Side-chain changes in a minibinder against a Schitoviridae DNA recombination-mediator protein A

The site on this target, DNA recombination-mediator protein A from Schitoviridae, is a helical surface where aliphatic and aromatic side chains lie among acidic and other polar groups. A binder has to cover the nonpolar parts without stranding polar groups that would otherwise bond to water. All structures and binding effects described here are estimates from a structure prediction model, not measurements.

Target sequence: MKPKIYAGIGSRETPDNVLDAMYSIGYSMAEQGWGLRSGHAPGADTAFENGCIAAGGLKEIFVPWKGFEGAPGMHPAYSVPKFDDHLMAIAARFHPAWERCKDGARKLHARNVCQLMGRDPRNPLMTSVVIGWTRGAKGEGGTGQAFRIARHYNIPIFDLADPAQWDHLAKFVENFNK

Starting binder, 75 residues: MKLTKEEKKELFEAAYKFVKENGGKPEMERAAILFGPPYSTSKKYGIPYKEVYKIYKENAKELLKEFKEYIKKKK

Backbone model:
Amino acid sequence: MKPKIYAGIGSRETPDNVLDAMYSIGYSMAEQGWGLRSGHAPGADTAFENGCIAAGGLKEIFVPWKGFEGAPGMHPAYSVPKFDDHLMAIAARFHPAWERCKDGARKLHARNVCQLMGRDPRNPLMTSVVIGWTRGAKGEGGTGQAFRIARHYNIPIFDLADPAQWDHLAKFVENFNK
Amino acid sequence: MKLTKEEKKELFEAAYKFVKENGGKPEMERAAILFGPPYSTSKKYGIPYKEVYKIYKENAKELLKEFKEYIKKKK
Repeated sequence: MKPKIYAGIGSRETPDNVLDAMYSIGYSMAEQGWGLRSGHAPGADTAFENGCIAAGGLKEIFVPWKGFEGAPGMHPAYSVPKFDDHLMAIAARFHPAWERCKDGARKLHARNVCQLMGRDPRNPLMTSVVIGWTRGAKGEGGTGQAFRIARHYNIPIFDLADPAQWDHLAKFVENFNK
Repeated sequence: MKLTKEEKKELFEAAYKFVKENGGKPEMERAAILFGPPYSTSKKYGIPYKEVYKIYKENAKELLKEFKEYIKKKK
């Protein structure tokens, strides 16, 4: 039985109308008992997070450093991962050009691992589904890295840049509470 | 709670715009009703999102049926 945990993420290029819908999705998922994992980035992450908050939902927000994008420093839902060799190795495995990344970028990509595996990737609690958006549904950038991790672990992905995925997601949301 | 004829017209205009902006495919019509306009409606009119969400959730099947008819008339 998979936990009711989803990753709500997306490219910084996510359009405003999709961001509005992501708020609504975040609210609906929380209303149905789903916990959110996200990264507090501007745009998609924040849209899901705000919807979740409005519904009083549970969340796990992983940031690459303290204060990232104004993240609260003392709130238990917000944490900076321990960037040990294990976590960094996973991030490197799923990044196409890891050796060219500087420390900040490495922390951002390593934090994305936690969006799929939870607070401690050594003892993971796997995310059950990913909802996101990439330009043209191409799976590029940091959101694309999260998608590659999800595919490796057989975690279903709804990329909302694909029109068909909206209907699949709507049906998924409608059918989950039994 | 029941939406007025004018409120439904505004909803369907917003939902139609959402469909067009995201590919214009029929498979988007359900998502447009469920997720498209509710947040923007809440922001535009200052209505608490919880109240807008409840209305849309409780009326989703009826609204989707009416929205499909609205789209046919738009051609």

The starting binder is the first working design. Changed residues always belong to the binder.

1. Met28 goes to Ile and Tyr39 to Arg. In the second helix, Met28 rests on target Pro163 and Trp166, and Tyr39 on target Asp20 and Tyr23. The modelled interaction gets weaker, and the starting binder stays. Ile28 finds no lasting partner and Arg39 keeps only Tyr23, so reduced packing at either position may be responsible.

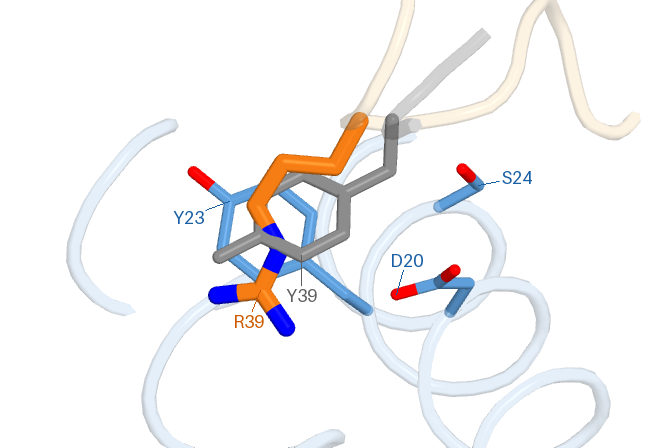
Tyr39 to Arg near target Asp20, Tyr23 and Ser24, with the old side chain gray, the new one orange and target residues blue. The close-ups each come from a single predicted structure, whose polar contacts are dashed; the text counts only contacts that most of the models share.

2. The changes are Phe18 to Glu, Glu21 to His and Ser40 to Met. In the first helix, Phe18 lies against target Asn17, Ala21 and Trp166, and Glu21 hydrogen-bonds to Asn17; Ser40 only grazes target Asp20. By the model, this design is far less likely to bind, and it is dropped. It cannot be placed reliably on the target. Putting a carboxylate where a ring covered nonpolar surface is a plausible cause, though not an isolated one.

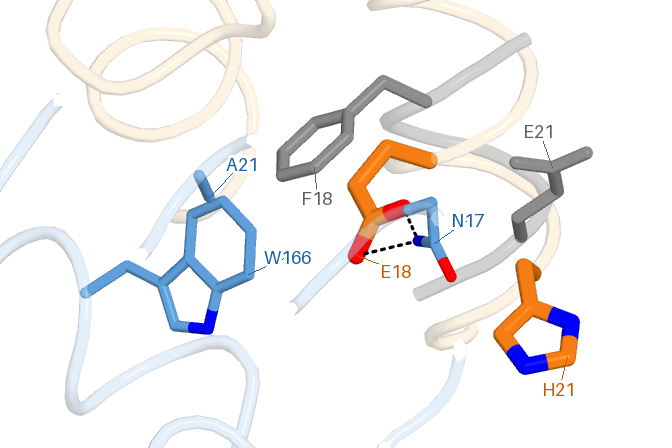
Phe18 to Glu and Glu21 to His, with target Asn17, Ala21 and Trp166.

3. Lys25 goes to Tyr and Met28 to Val. Lys25, in the loop after the first helix, touches target Pro163, while Met28 covers Pro163 and Trp166. The pair is predicted to boost binding and gives the new working design. Tyr25 spreads over target Pro163, Trp166 and Asp167 and hydrogen-bonds to the Asp167 backbone, whereas Val28 has no regular contact. The ring may take over the patch that methionine covered, but neither change is tested alone.

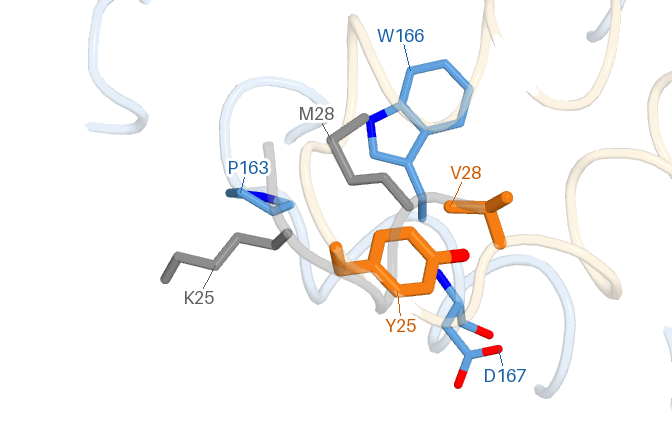
Lys25 to Tyr and Met28 to Val, with target Pro163, Trp166 and Asp167.

4. Tyr39 goes to Arg and Tyr49 to Phe. Tyr39 touches target Tyr23 and bonds to Asp20 through its backbone. Tyr49, in the third helix, lies on target Tyr23, Ser24 and Tyr27 and hydrogen-bonds to Ser24. Predicted binding diminishes sharply, so design 3 stands. Phe49 keeps the packing without the hydrogen bond, and Arg39 touches Asp20 and Tyr23 but forms no salt bridge. Arginine may be a poor substitute for a ring here, as design 1 also suggests.

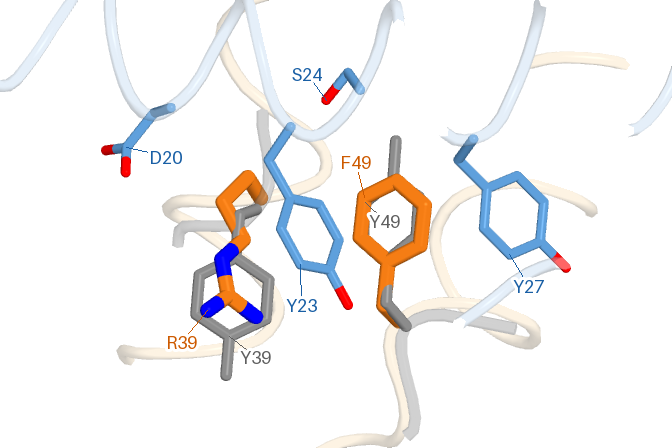
Tyr49 to Phe and Tyr39 to Arg, with target Asp20, Tyr23, Ser24 and Tyr27.

5. This design takes Asn22 to Gln, Glu27 to Ala and Tyr49 to Phe. Asn22 hydrogen-bonds to target Asn17 and also meets Val18 and Trp166, Glu27 brushes target Asp167, and Tyr49 bonds to target Ser24. The modelled interaction gets much weaker, and the changes are discarded. Gln22 and Ala27 only skim the target, while Phe49 retains its packing. Losing the hydrogen bonds to Asn17 and Ser24 together may contribute.

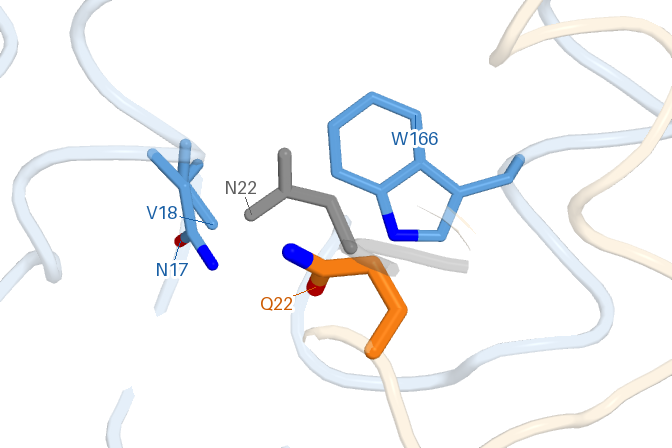
Asn22 to Gln, with target Asn17, Val18 and Trp166.

6. Asn22 goes to Thr and Tyr39 to Phe. The asparagine is bonded to target Asn17, and the tyrosine sits by target Asp20 and Tyr23. The result is much less likely to bind, by the model, and is set aside. Thr22 touches only target Trp166, while Phe39 stays on Tyr23 with backbone bonds to Asp20 and Ser24. Threonine is probably too short to reach Asn17, although the missing tyrosine hydroxyl could also matter.

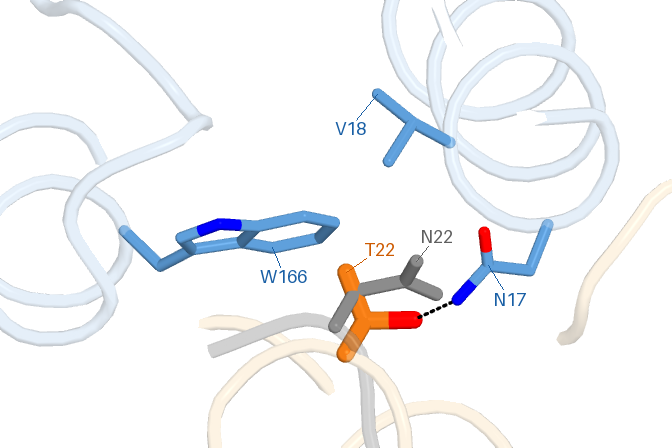
Asn22 to Thr, with target Asn17, Val18 and Trp166.

7. Glu27 goes to Ala and Tyr49 to Phe, as in design 5 but with Asn22 retained. Glu27 is barely in reach of target Asp167, and Tyr49 contacts target Tyr23, Ser24 and Tyr27. The model predicts greatly diminished binding, leaving design 3 in place. Ala27 remains marginal, Phe49 lacks the Ser24 bond, and binder Asn22 loses its packing on target Asn17 and Val18. The loss in design 5 therefore does not require Gln22.

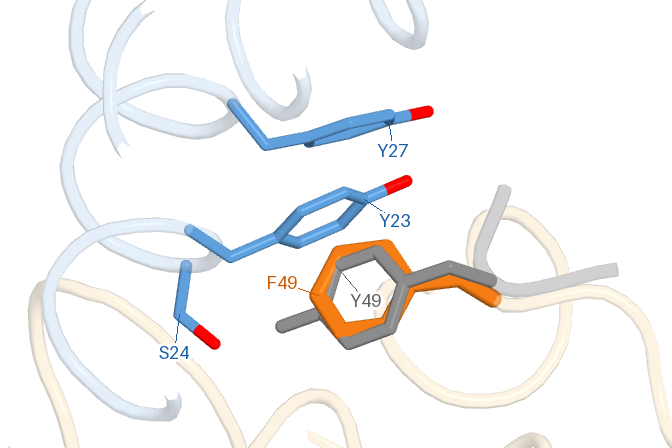
Tyr49 to Phe, with target Tyr23, Ser24 and Tyr27.

8. The changes are Tyr25 to Asp and Lys50 to Ala. Tyr25 covers target Pro163, Trp166 and Asp167, and Lys50 leans on target Tyr27. The modelled interaction weakens greatly, and neither change is kept. Ala50 still meets Tyr27, but Asp25 has only a backbone hydrogen bond to Asp167. The likely cost lies in removing the ring and bringing a negative charge near an acidic residue.

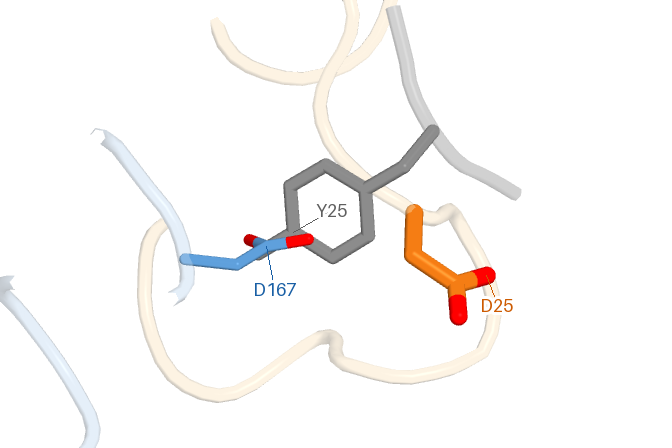
Tyr25 to Asp near target Asp167, with the old binder laid onto the new pose.

9. Asn22 goes to Gln, Gly23 to Met and Ala31 to Ile. Asn22 bonds to target Asn17; Gly23, in the loop, grazes target Pro163 and Trp166; Ala31 grazes target Trp166 and Ala170. Binding becomes far less likely in the model, so design 3 continues. Met23 reaches target Trp166 and Asp167, Ile31 meets Ala170, and Gln22 touches only Trp166. The added bulk may displace neighbouring groups, or the loop may need glycine's flexibility.

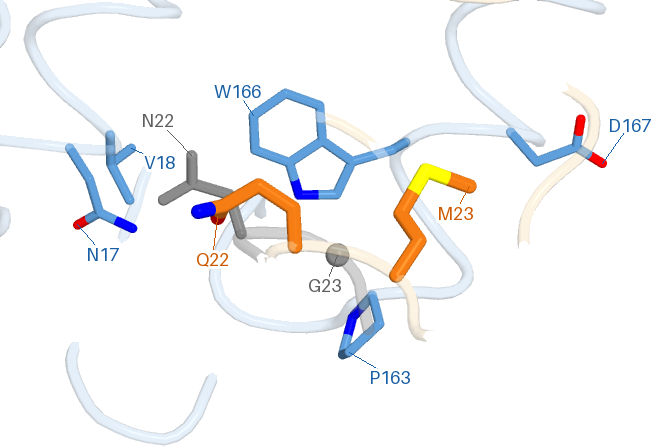
Asn22 to Gln and Gly23 to Met, with target Asn17, Val18, Pro163, Trp166 and Asp167.

10. Asn22 goes to Gln, Pro37 to Ala and Tyr49 to Phe. Asn22 hydrogen-bonds to target Asn17, while Tyr49 and the backbone of Pro37, in the second helix, both bond to target Ser24. The modelled interaction gets stronger, and this becomes the working design. Gln22 now bonds to Asn17, Phe49 keeps its packing, and Ala37 has no persistent contact. Binder Glu27 gains packing on target Ala164 and a backbone-to-backbone bond with Asp167. Gln22 and Phe49 also occur in design 5, so the difference lies in keeping Glu27, replacing Pro37, or both. Removing proline may let the helix settle differently.

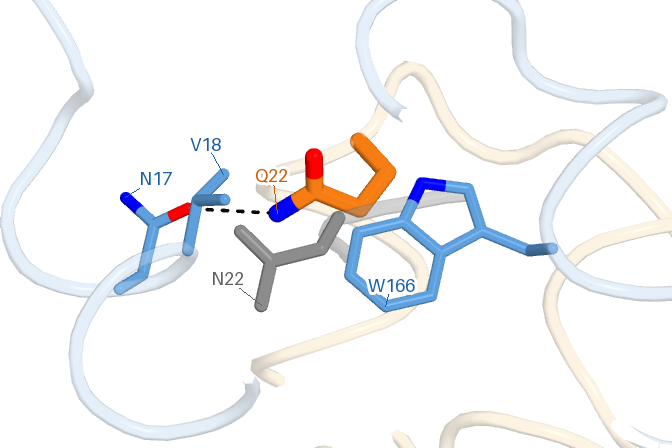
Asn22 to Gln, with target Asn17, Val18 and Trp166.

11. The second helix takes Glu27 to Asn, Val28 to Asn and Leu34 to Val. Glu27 contacts target Ala164 and Asp167, Val28 now rests on target Pro163 and Trp166, and Leu34 on target Ala170 and Glu174. These changes are predicted to diminish binding greatly and are dropped. Asn27 touches only Asp167, Asn28 hardly engages, and Val34 falls out of contact. Shorter or more polar side chains probably leave this nonpolar surface poorly covered.

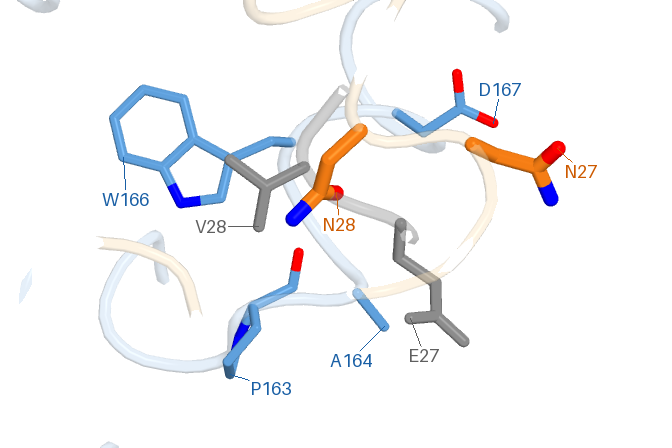
Glu27 to Asn and Val28 to Asn, with target Pro163, Ala164, Trp166 and Asp167.

12. Leu34 goes to Glu, Phe35 to Asn and Phe49 to Lys. Leu34 meets target Ala170 and Glu174, Phe35 nestles among target Ser24, Ile25, Leu169, Ala170 and Val173, and Phe49 lies on target Tyr23, Ser24 and Tyr27. By the model, the design is far less likely to bind, and design 10 stays. No dependable binding arrangement emerges. Polar replacements presumably strip away the hydrophobic centre of the interface, and Glu34 may also repel target Glu174.

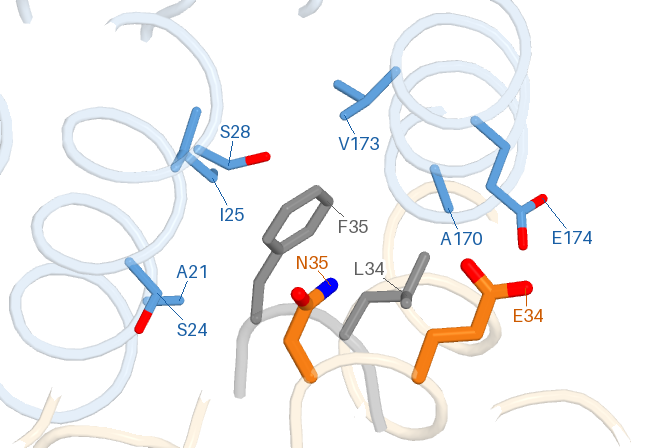
Phe35 to Asn and Leu34 to Glu laid onto the earlier design's pose, with target Ala21, Ser24, Ile25, Ser28, Ala170, Val173 and Glu174.

13. The changes are Val28 to Met, Ala32 to Gly and Glu58 to Lys. Val28 touches target Pro163 and Trp166; the other two have no regular target partner. Predicted binding diminishes, and the working design is unchanged. Met28 meets the same residues, Gly32 and Lys58 stay out of contact, and binder Glu27 loses its backbone bond to target Asp167. The contacts explain little, though glycine may destabilize the second helix.

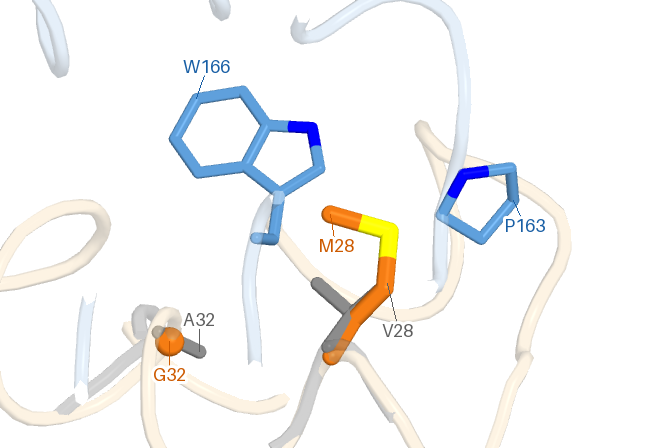
Val28 to Met and Ala32 to Gly, with target Pro163 and Trp166.

14. Phe35 goes to Ile and Tyr39 to Arg. Phe35 spans target Ser24, Ile25, Leu169, Ala170 and Val173, and Tyr39 lies on target Asp20 and Tyr23. The modelled interaction gets much weaker, so both changes are discarded. Ile35 keeps its backbone bond to Ser24 and packs against target Ala21, Ile25 and Trp166, no longer reaching Leu169, Ala170 or Val173. Arg39 keeps the tyrosine's partners. Isoleucine may fill the space less well than a ring, but Arg39 could share the blame.

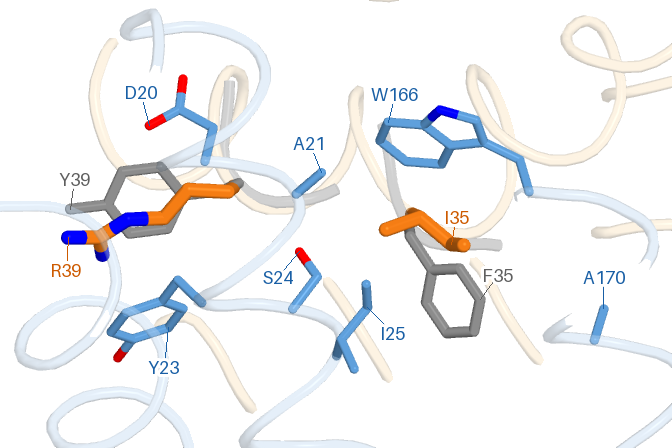
Phe35 to Ile and Tyr39 to Arg, with target Asp20, Ala21, Tyr23, Ser24, Ile25, Trp166 and Ala170.

15. Phe18 goes to Tyr, Glu21 to Ser and Leu34 to Trp. Phe18 rests on target Ala21 and Trp166, Glu21 on target Asn17, and Leu34 on target Ala170 and Glu174. The model rates binding much less likely, and design 10 remains. Tyr18 adds contact with Asn17, Ser21 hydrogen-bonds to it, and Trp34 bonds to Glu174 while trading Ala170 for Val173. Binder Gln22 loses its Asn17 bond and Val28 leaves Trp166, so the larger rings may disturb the surrounding fit.

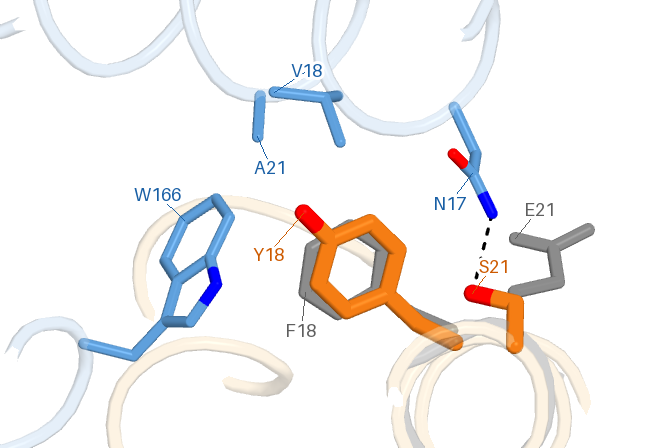
Phe18 to Tyr and Glu21 to Ser, with target Asn17, Val18, Ala21 and Trp166.

16. The changes are Tyr25 to Trp, Phe49 to Tyr and Tyr53 to Phe. Tyr25 touches target Pro163, and Phe49 target Tyr23, Ser24 and Tyr27. Tyr53, in the third helix, packs against target Tyr27, Ser28 and Glu31 and hydrogen-bonds to the last two. Binding is predicted to diminish sharply, and the changes are not kept. Trp25 and Phe53 lose contact, Tyr49 retains only Tyr27, and the salt bridge from binder Lys57 to target Glu31 disappears. The Tyr53 hydroxyl may be what anchors this helix.

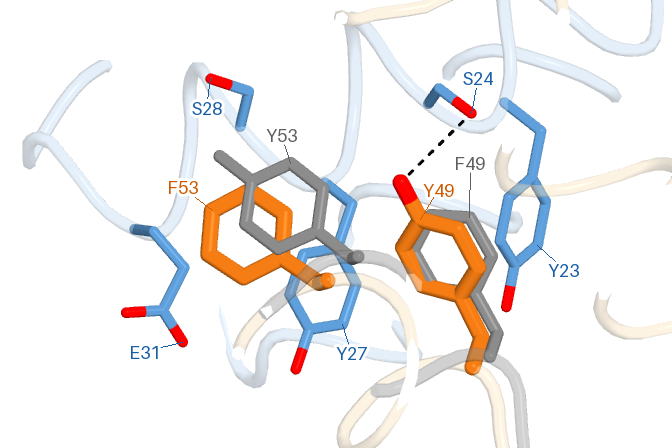
Phe49 to Tyr and Tyr53 to Phe, with target Tyr23, Ser24, Tyr27, Ser28 and Glu31.

The best overall is design 10, which by the model is far more likely to bind than the starting binder and has a confidently predicted interface. It carries Asn22 to Gln, Lys25 to Tyr, Met28 to Val, Pro37 to Ala and Tyr49 to Phe.

Final sequence: MKLTKEEKKELFEAAYKFVKEQGGYPEVERAAILFGAPYSTSKKYGIPFKEVYKIYKENAKELLKEFKEYIKKKK

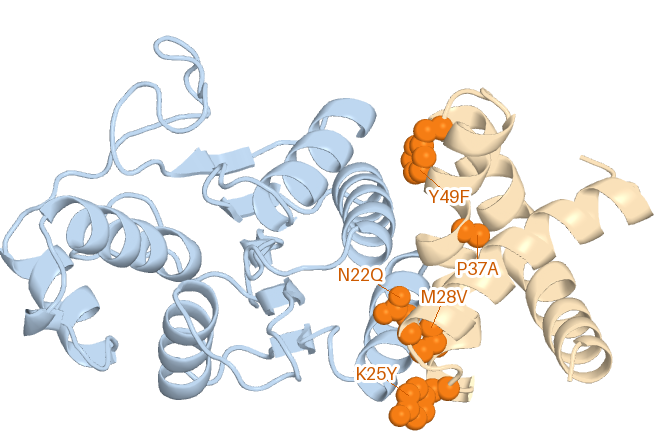
The final complex, with the target pale blue, the binder pale orange and side chains that differ from the start as orange spheres.

Because every design combines changes, preferences at single positions are inferences. The predictions favor a hydrophobic centre, with binder Phe35 among target Ile25, Leu169, Ala170 and Val173, and binder Leu34 on target Ala170. Around target Pro163 and Trp166 they favor nonpolar cover from binder Phe18, Tyr25 and Val28, and along target Tyr23 and Tyr27, rings at binder positions 39, 49 and 53.

At the rim, the favored arrangement pairs a binder amide at position 22 with target Asn17, the binder Tyr53 hydroxyl with target Ser28 and Glu31, binder Arg30 with target Asp167 and Glu174, and binder Lys57 with target Glu31. Gln22 and Phe49 are favored only with Glu27 retained and Ala37 present. The predictions argue against charged or small polar replacements for the binder's packing residues, Arg at position 39, shortening Glu27, and extra bulk at already occupied sites.